Mutating a nanobody against an HTH cro/C1-type domain-containing protein

Target, an HTH cro/C1-type domain-containing protein from Paracoccaceae: MAKLNKYLEAAKLGQAVFSESIGVTQATVSRLARGKMVPSLELALAIEVVTNGAVPVSSWVTPQPANPSSDIIQEAS

Starting nanobody, numbered sequentially along the chain: EVQLVESGGGVVQPGGSLRLSCVASRIISSIGTMAWYRQTPGNQRDWLATILRNGGADYADSVKGRFTVSRDNAKNTVYLQMNSLRPEDTALYYCRDVDTDYWGQGTLVTVSS

In silico complex, binder last:
């Protein structure tokens, strides 16, 4: 979440300019930068390309413990 | 290990124009996000403009409308077109690779009558 905001600050880019670069509204960039929404895969890819990898697609995924085998084995089924 | 070289600086009268270039070398891939700064003696570097890989650009209020940043990705070059120059624009101008935090040596712009 905070990676987009930190990137824009480090690069000195306004949200309006960035929104035009990725084809969305400034309001959408504001929500993305504040963590109030998660972009579609297509939008996340556009952001990764435009930021030269500084804000990768993986930065938007809230990873659950991808391999909590003890928890799953414990009670799943 | 990007190497950045600015050029195009010089002496110009108030109201004149200059175009600065920043050529990146020693790079395997295309340059990414690039920025221009300037510095006067005894002061910190002031941000002027940033340009994204796709050409989207933003500017400091002090230069908006007078300066235009552009890029030619095939040449790994960024430009700063400076119009309506004023004596307060006199400074050493630097380009910066935002992704790697490398800086060029700077090119001097002097605006005087």
């Amino acid at each position: 979440m905070a990676k987009l905001n930190k990137y824009l600050e480090a690069a000195k880019l306004g949200q309006a300019v960035f929104s035009e670069s990725i084809g969305v509204t400034q309001a959408t960039v504001s929500r993305l930068a504040r963590g109030k929404m998660v972009p579609s895969l297509e939008l996340a890819l556009a952001i990764e390309v435009v930021t030269n990898g500084a804000v990768p697609v993986s930065s938007w995924v809230t990873p659950q413990p991808a391999n909590p085998s003890s928890d799953i084995i414990q009670e799943a089924s | 290990e990007v190497q950045l070289v600015e050029s195009g600086g010089g002496v110009v009268q108030p109201g004149g124009s200059l175009r600065l270039s920043c050529v990146a070398s020693r790079i395997i891939s295309s340059i990414g996000t690039m920025a221009w700064y300037r510095q006067t003696p005894g002061n910190q570097r002031d941000w002027l403009a940033t340009i994204l890989r796709n050409g989207g650009a933003d500017y400091a209020d002090s230069v908006k409308g007078r300066f235009t940043v552009s890029r030619d990705n095939a040449k790994n070059t960024v430009y700063l077109q400076m119009n309506s120059l004023r004596p307060e624009d006199t400074a050493l101008y630097y380009c910066r690779d935002v992704d790697t935090d490398y800086w060029g040596q700077g090119t001097l712009v002097t605006v005087s009558s």

All structures here are computer models, and the binding outcomes are predictions drawn from them, not measurements.

1. Asp58Pro, in CDR2, was predicted to bind far more weakly than the starting design. Asp58 had hydrogen-bonded to the backbone of Gly14 in a target loop and rested against target Val17. The variant could not be placed reliably on the target. Proline cannot make that side-chain bond, and its ring may also have strained the binder's backbone.

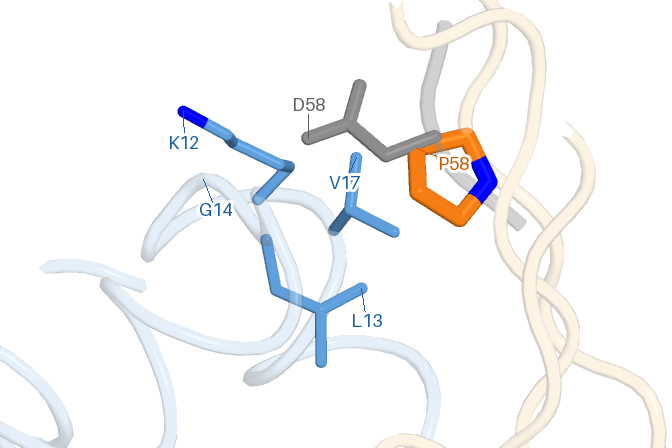
Asp58Pro near target Lys12, Leu13, Gly14 and Val17, with the old side chain gray, the new one orange and target residues blue. Throughout, dashed lines are the polar contacts of just the one model drawn; a bond that most other predictions lack is treated as absent in the text.

2. Leu52Val, also in CDR2, outperformed the starting design in silico and became the running best. Valine kept leucine's hydrophobic contacts with target Leu13 and Val50, and the gains came elsewhere. Binder Thr33 settled against target Tyr7, binder Val98 reached target Ala10, and the backbone of binder Arg53 hydrogen-bonded to that of target Val50. The shorter side chain may have let the surfaces sit closer.

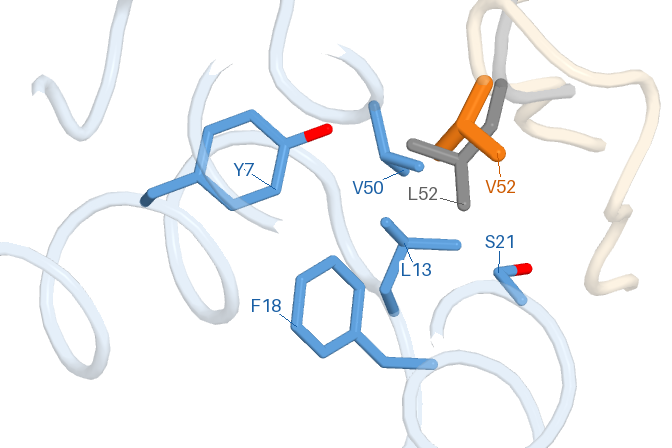
Leu52Val among target Tyr7, Leu13, Phe18, Ser21 and Val50.

3. Gly32Pro + Thr33Val + Arg53Tyr was expected to be a much weaker binder than the running best. In CDR1, Gly32 had only grazed target Asn52, while Thr33 had hydrogen-bonded to target Tyr7. In CDR2, Arg53 had bonded to target Val50 and Asn52. No dependable model of the complex emerged. Valine keeps threonine's shape without its hydroxyl, a plausible cost, but the three effects could not be separated.

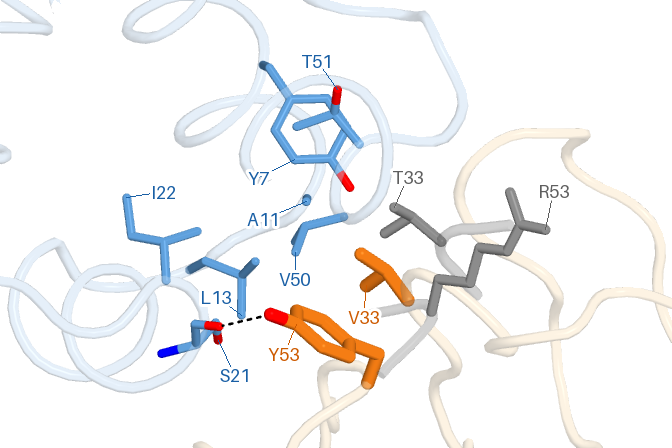
Arg53Tyr and Thr33Val, with target residues including Tyr7, Ala11, Val50 and Thr51.

4. Thr33Ala underperformed by a wide margin in silico, and its position on the target was uncertain. Threonine had given the helical target residue Tyr7 both a hydrogen-bond partner and a small surface to lean on. Alanine removes the hydroxyl and a methyl group together, so either loss, or both, could have been responsible.

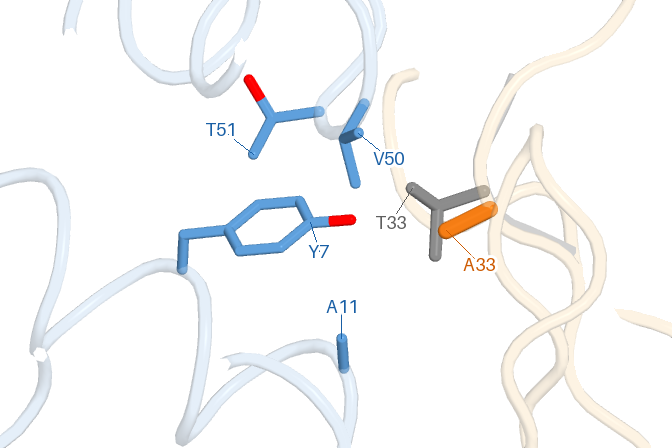
Thr33Ala beside target Tyr7, Ala11, Val50 and Thr51.

5. Val52Leu + Asn54Met + Gly56Leu, all in CDR2, was predicted to bind more tightly and was carried forward. The restored Leu52 still met target Leu13 and Val50. Met54 traded asparagine's hydrogen bond to the backbone of target Ser21 for side-chain packing against that residue. Where Gly56 had scarcely reached Ser21, Leu56 lay across target Val17, Glu20 and Ser21. Wider coverage of this helix probably outweighed the lost bonds, which included the backbone bond from binder Arg53, though no mutation could be credited individually.

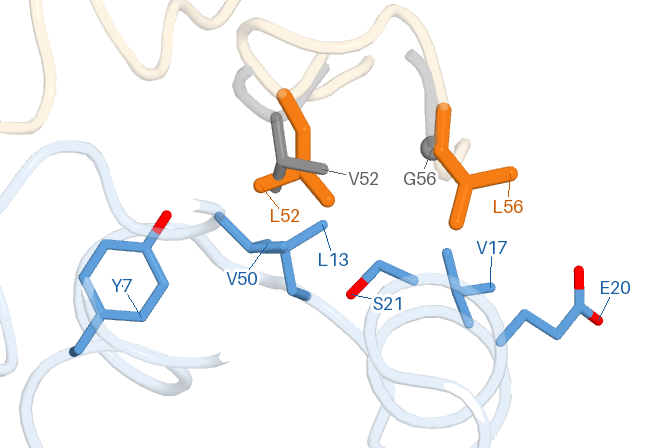
Val52Leu and Gly56Leu, with target residues including Leu13, Val17, Glu20, Ser21 and Val50.

6. Arg53Tyr alone was predicted to bind much more weakly than the new running best. Arginine had hydrogen-bonded to Asn52 in a target loop, whereas tyrosine found no lasting contact with the target. A long, flexible side chain may adapt to this polar site more easily than a rigid ring.

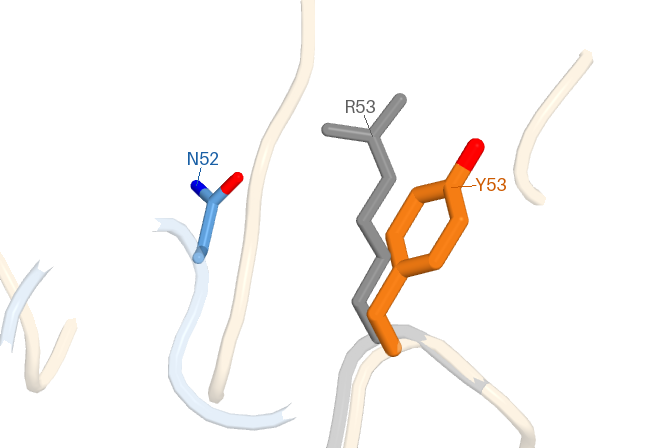
Arg53Tyr next to target Asn52.

7. Gly32Pro + Thr33Val + Arg53Tyr, now made with Leu52, Met54 and Leu56 in place, again underperformed heavily in silico. The mutations removed the side chains that bonded to target Tyr7 and Asn52, and the binding mode was left unresolved. Arg53Tyr had been costly by itself on this background, so the result said little about the two CDR1 mutations.

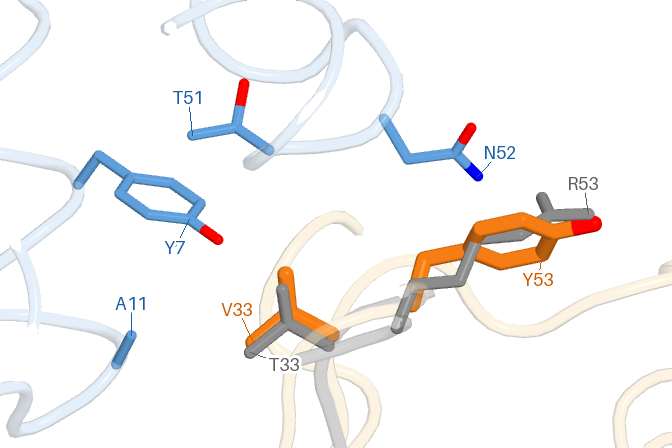
Thr33Val and Arg53Tyr near target Tyr7, Ala11, Thr51 and Asn52.

8. Thr50Gly + Arg53Lys + Asp99Glu was expected to be a far weaker binder. Thr50, in CDR2, had hydrogen-bonded to the backbone of target Ala11 and nestled against Ala11 and Leu13, and Arg53 had bonded to target Asn52. Asp99, in CDR3, had only brushed target Tyr7, Thr51, Asn52 and Ala54. The variant gave no trustworthy complex. Removing the Thr50 side chain was the most drastic change, but the two charge-preserving mutations may also have mattered.

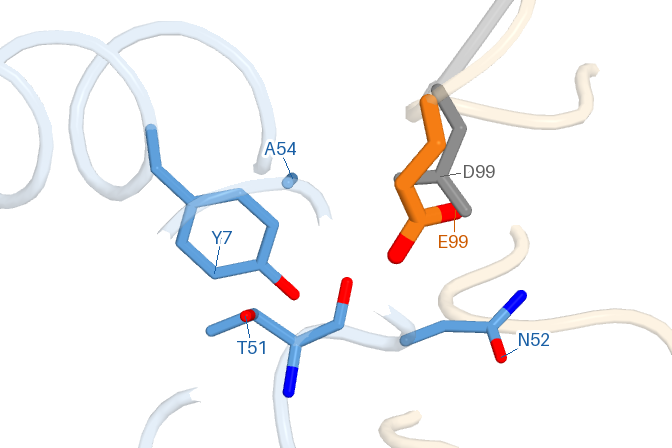
Asp99Glu facing target Tyr7, Thr51, Asn52 and Ala54.

9. Gly32Pro + Arg53Trp + Asp99Asn fell far behind the running best in silico. Yet all three new residues made contacts. Pro32 leaned on target Asn52, and Asn99 hydrogen-bonded to the backbone of target Thr51. Trp53 gave up arginine's bond to Asn52 but lay against target Val49 and Val50, bonding to the Val49 backbone. These contacts did not explain the poor outcome.

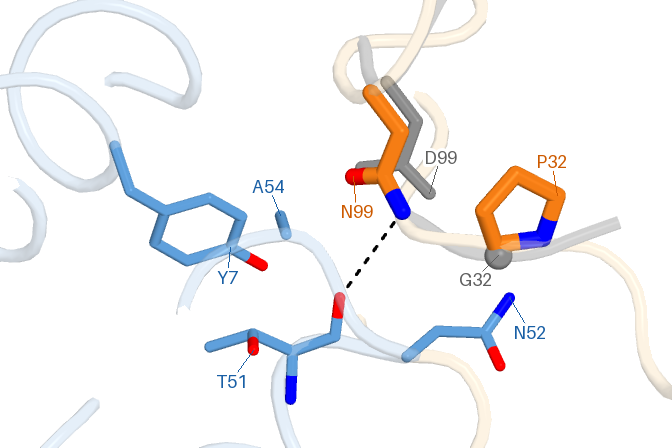
Asp99Asn and Gly32Pro near target Tyr7, Thr51, Asn52 and Ala54.

10. Asp99Asn by itself was predicted to bind more tightly and became the running best. Aspartate's glancing contacts gave way to a hydrogen bond with the backbone of target Thr51, at the end of a helix. Asparagine is about the same size, but it is neutral and can donate a hydrogen bond, which would suit an exposed backbone carbonyl. This suggested that the previous variant had suffered from Gly32Pro, Arg53Trp or both.

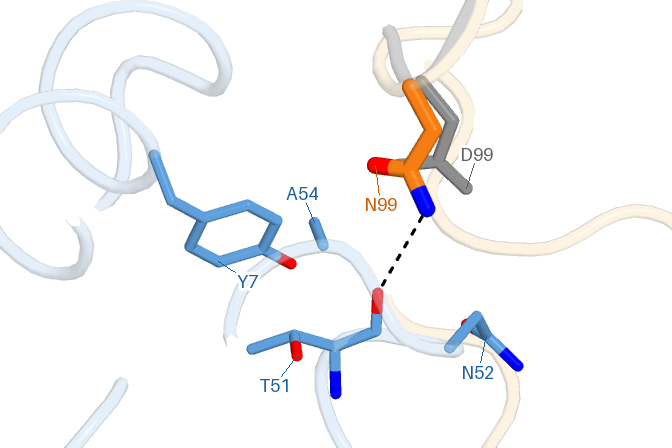
Asp99Asn facing target Tyr7, Thr51, Asn52 and Ala54.

11. Arg53Tyr, retested alongside Asn99, underperformed the running best in silico. On this background arginine lay against target Asn52 without a hydrogen bond, and tyrosine did the same. The contacts therefore did not account for the difference, and the preference for arginine seemed to involve more than that bond.

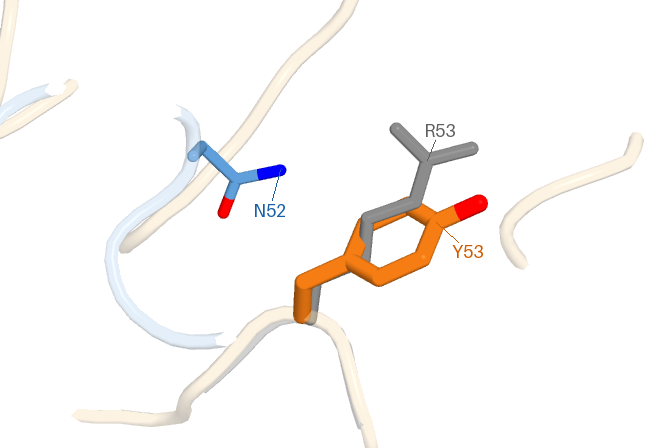
Arg53Tyr beside target Asn52.

12. Thr33Tyr + Thr50Asp + Arg53Thr was predicted to bind far more weakly. The original residues had engaged target Tyr7, Ala11 with Leu13, and Asn52, respectively, and the variant had no well-defined placement. A bulky ring at binder position 33 could have crowded the interface, while aspartate at 50 would put a charge beside nonpolar side chains. Neither explanation was tested in isolation.

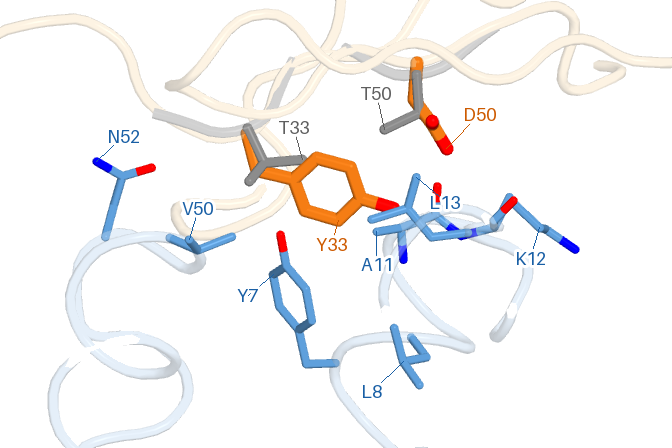
Thr33Tyr and Thr50Asp, laid onto the earlier design's pose, with target residues including Tyr7, Ala11, Leu13 and Val50.

13. Asn99Gly was expected to be a much weaker binder than the running best. With no side chain, this CDR3 position lost its hydrogen bond to target Thr51 and kept no consistent contact. Binder Thr33 also stopped packing against target Tyr7, which suggested that Asn99 helped seat the neighboring part of the interface.

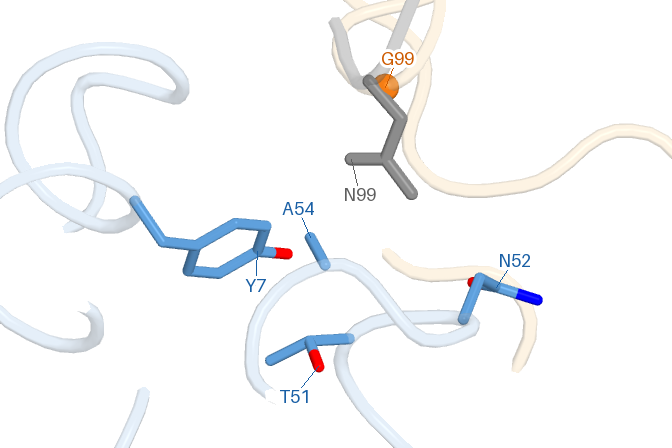
Asn99Gly opposite target Tyr7, Thr51, Asn52 and Ala54.

14. Asn99Ser underperformed severely in silico. Serine only skimmed target Ala54 and did not reproduce the bond to the Thr51 backbone. Its hydroxyl can donate a hydrogen bond, but it sits on a shorter side chain and probably could not reach.

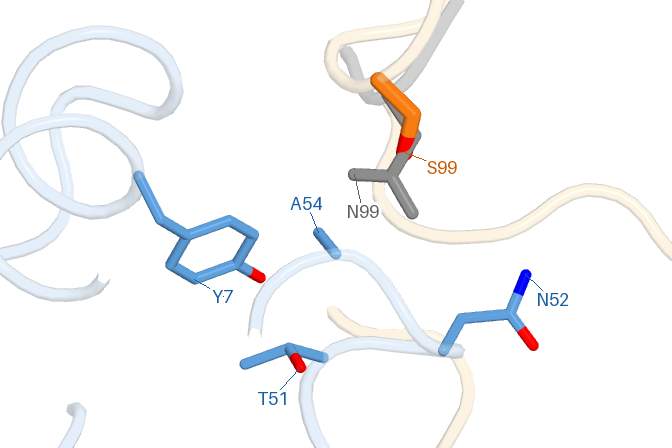
Asn99Ser near target Tyr7, Thr51, Asn52 and Ala54.

15. Thr50Asn was predicted to bind much more weakly, and the modeled complex was unreliable. Threonine had combined a hydrogen bond to the backbone of target Ala11 with nonpolar contact to Ala11 and Leu13. Asparagine can also form hydrogen bonds, but it is longer and lacks the methyl group, so it probably could not fill both roles.

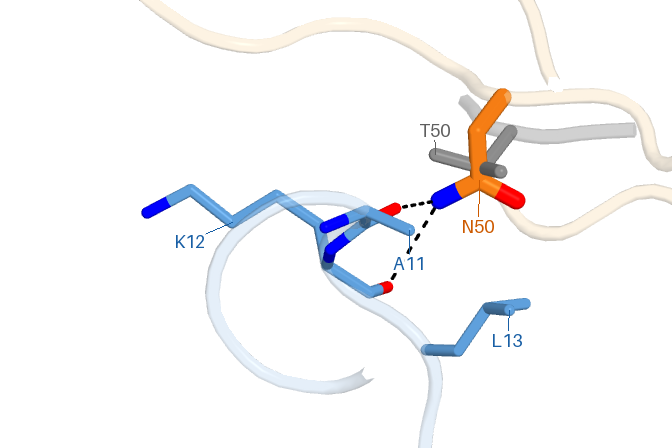
Thr50Asn against target Ala11, Lys12 and Leu13.

16. Gly32His + Met54Asn + Leu56Thr was expected to be a weaker binder than the running best. His32 gained contact with target Asn52. However, Asn54 only grazed target Ser21 and Val50 where methionine had rested on Ser21, and Thr56 kept target Val17 and Ser21 but lost Glu20. Reduced coverage of the helix was a plausible cause, although histidine's effect could not be separated out.

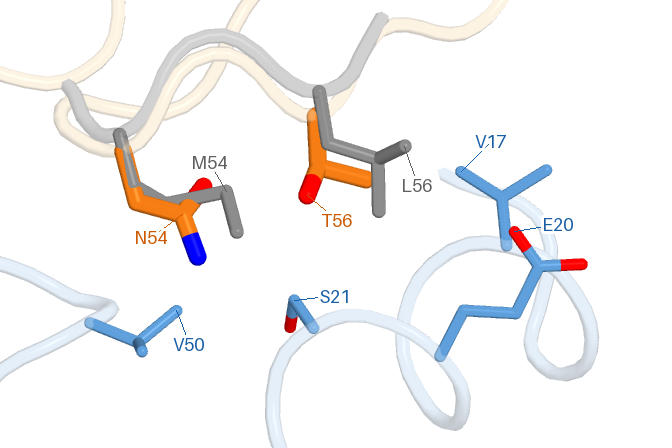
Leu56Thr and Met54Asn along target Val17, Glu20, Ser21 and Val50.

17. Leu56Asn also underperformed in silico. Asparagine retained only target Ser21, losing Val17 and Glu20, and binder Arg53 slipped out of contact with target Asn52. Leucine and asparagine branch in the same way, so this single mutation suggested that the helix face preferred a nonpolar side chain.

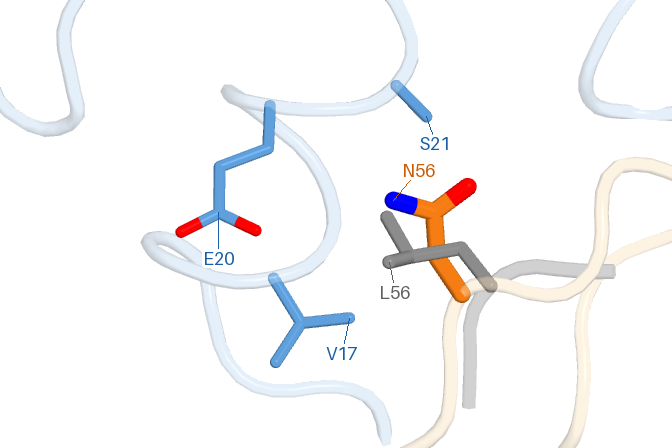
Leu56Asn over target Val17, Glu20 and Ser21.

18. Thr33Arg was predicted to bind far more weakly than the running best. It replaced the compact hydrogen-bonding partner of target Tyr7 with a long, charged side chain, and no convincing arrangement on the target was found. Together with the alanine result, this pointed to a site with narrow requirements for size and chemistry.

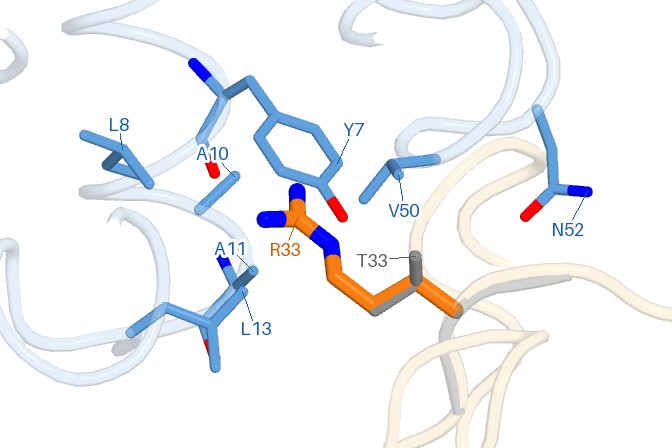
Thr33Arg, laid onto the earlier design's pose, with target residues including Tyr7, Ala10, Ala11 and Leu13.

19. Asn99Arg was expected to be a much weaker binder. Arginine lost the bond to the backbone of target Thr51 and made only marginal contact with target Asn52 and Ala54. It has hydrogen-bond donors to spare, but its length probably kept them from lining up as asparagine's amide had.

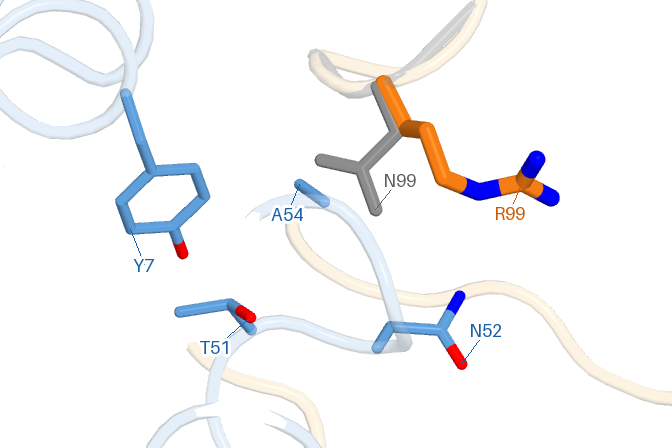
Asn99Arg near target Tyr7, Thr51, Asn52 and Ala54.

The best design overall was variant 10, which differed from the start by Asn54Met + Gly56Leu + Asp99Asn. It was predicted to bind far more tightly than the starting nanobody, and its interface was modeled with confidence.

Final nanobody: EVQLVESGGGVVQPGGSLRLSCVASRIISSIGTMAWYRQTPGNQRDWLATILRMGLADYADSVKGRFTVSRDNAKNTVYLQMNSLRPEDTALYYCRDVNTDYWGQGTLVTVSS

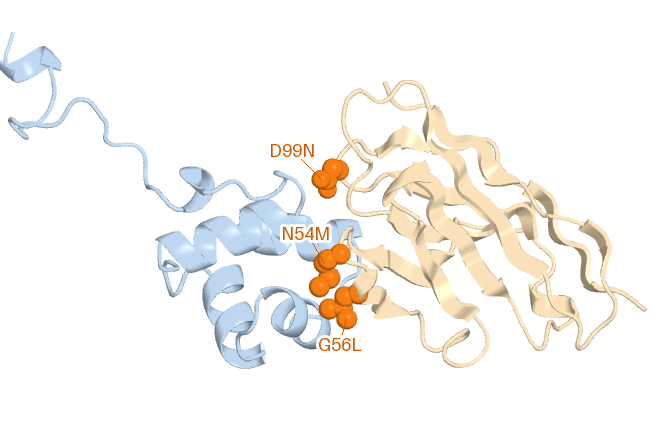
The whole final complex, with the target pale blue, the binder pale orange and the side chains that differ from the start as orange spheres.

The predictions favored a binder that met this target's exposed backbone with compact polar side chains: Thr50 for target Ala11, Asp58 for target Gly14 and Asn99 for target Thr51. Binder Thr33 played a similar part for target Tyr7. At position 99, the neutral amide was preferred to aspartate, glycine, serine and arginine.

Nonpolar side chains were favored nearby. Leucine or valine at binder position 52 covered target Leu13 and Val50, and Leu56 spanned target Val17, Glu20 and Ser21. Met54 adjoined it, though its own contribution was never isolated. Arginine remained the preferred residue at 53, beside target Asn52. The final model also had framework Trp47 against target Lys12, and in CDR3, Val98 against target Ala10 and Ala11 and Arg96 bonded to the Ala10 backbone, but these three positions were never mutated.

The predictions argued against replacing either threonine, putting proline at 58 or tyrosine at 53, making position 56 polar, or moving away from asparagine's size and hydrogen-bonding chemistry at 99.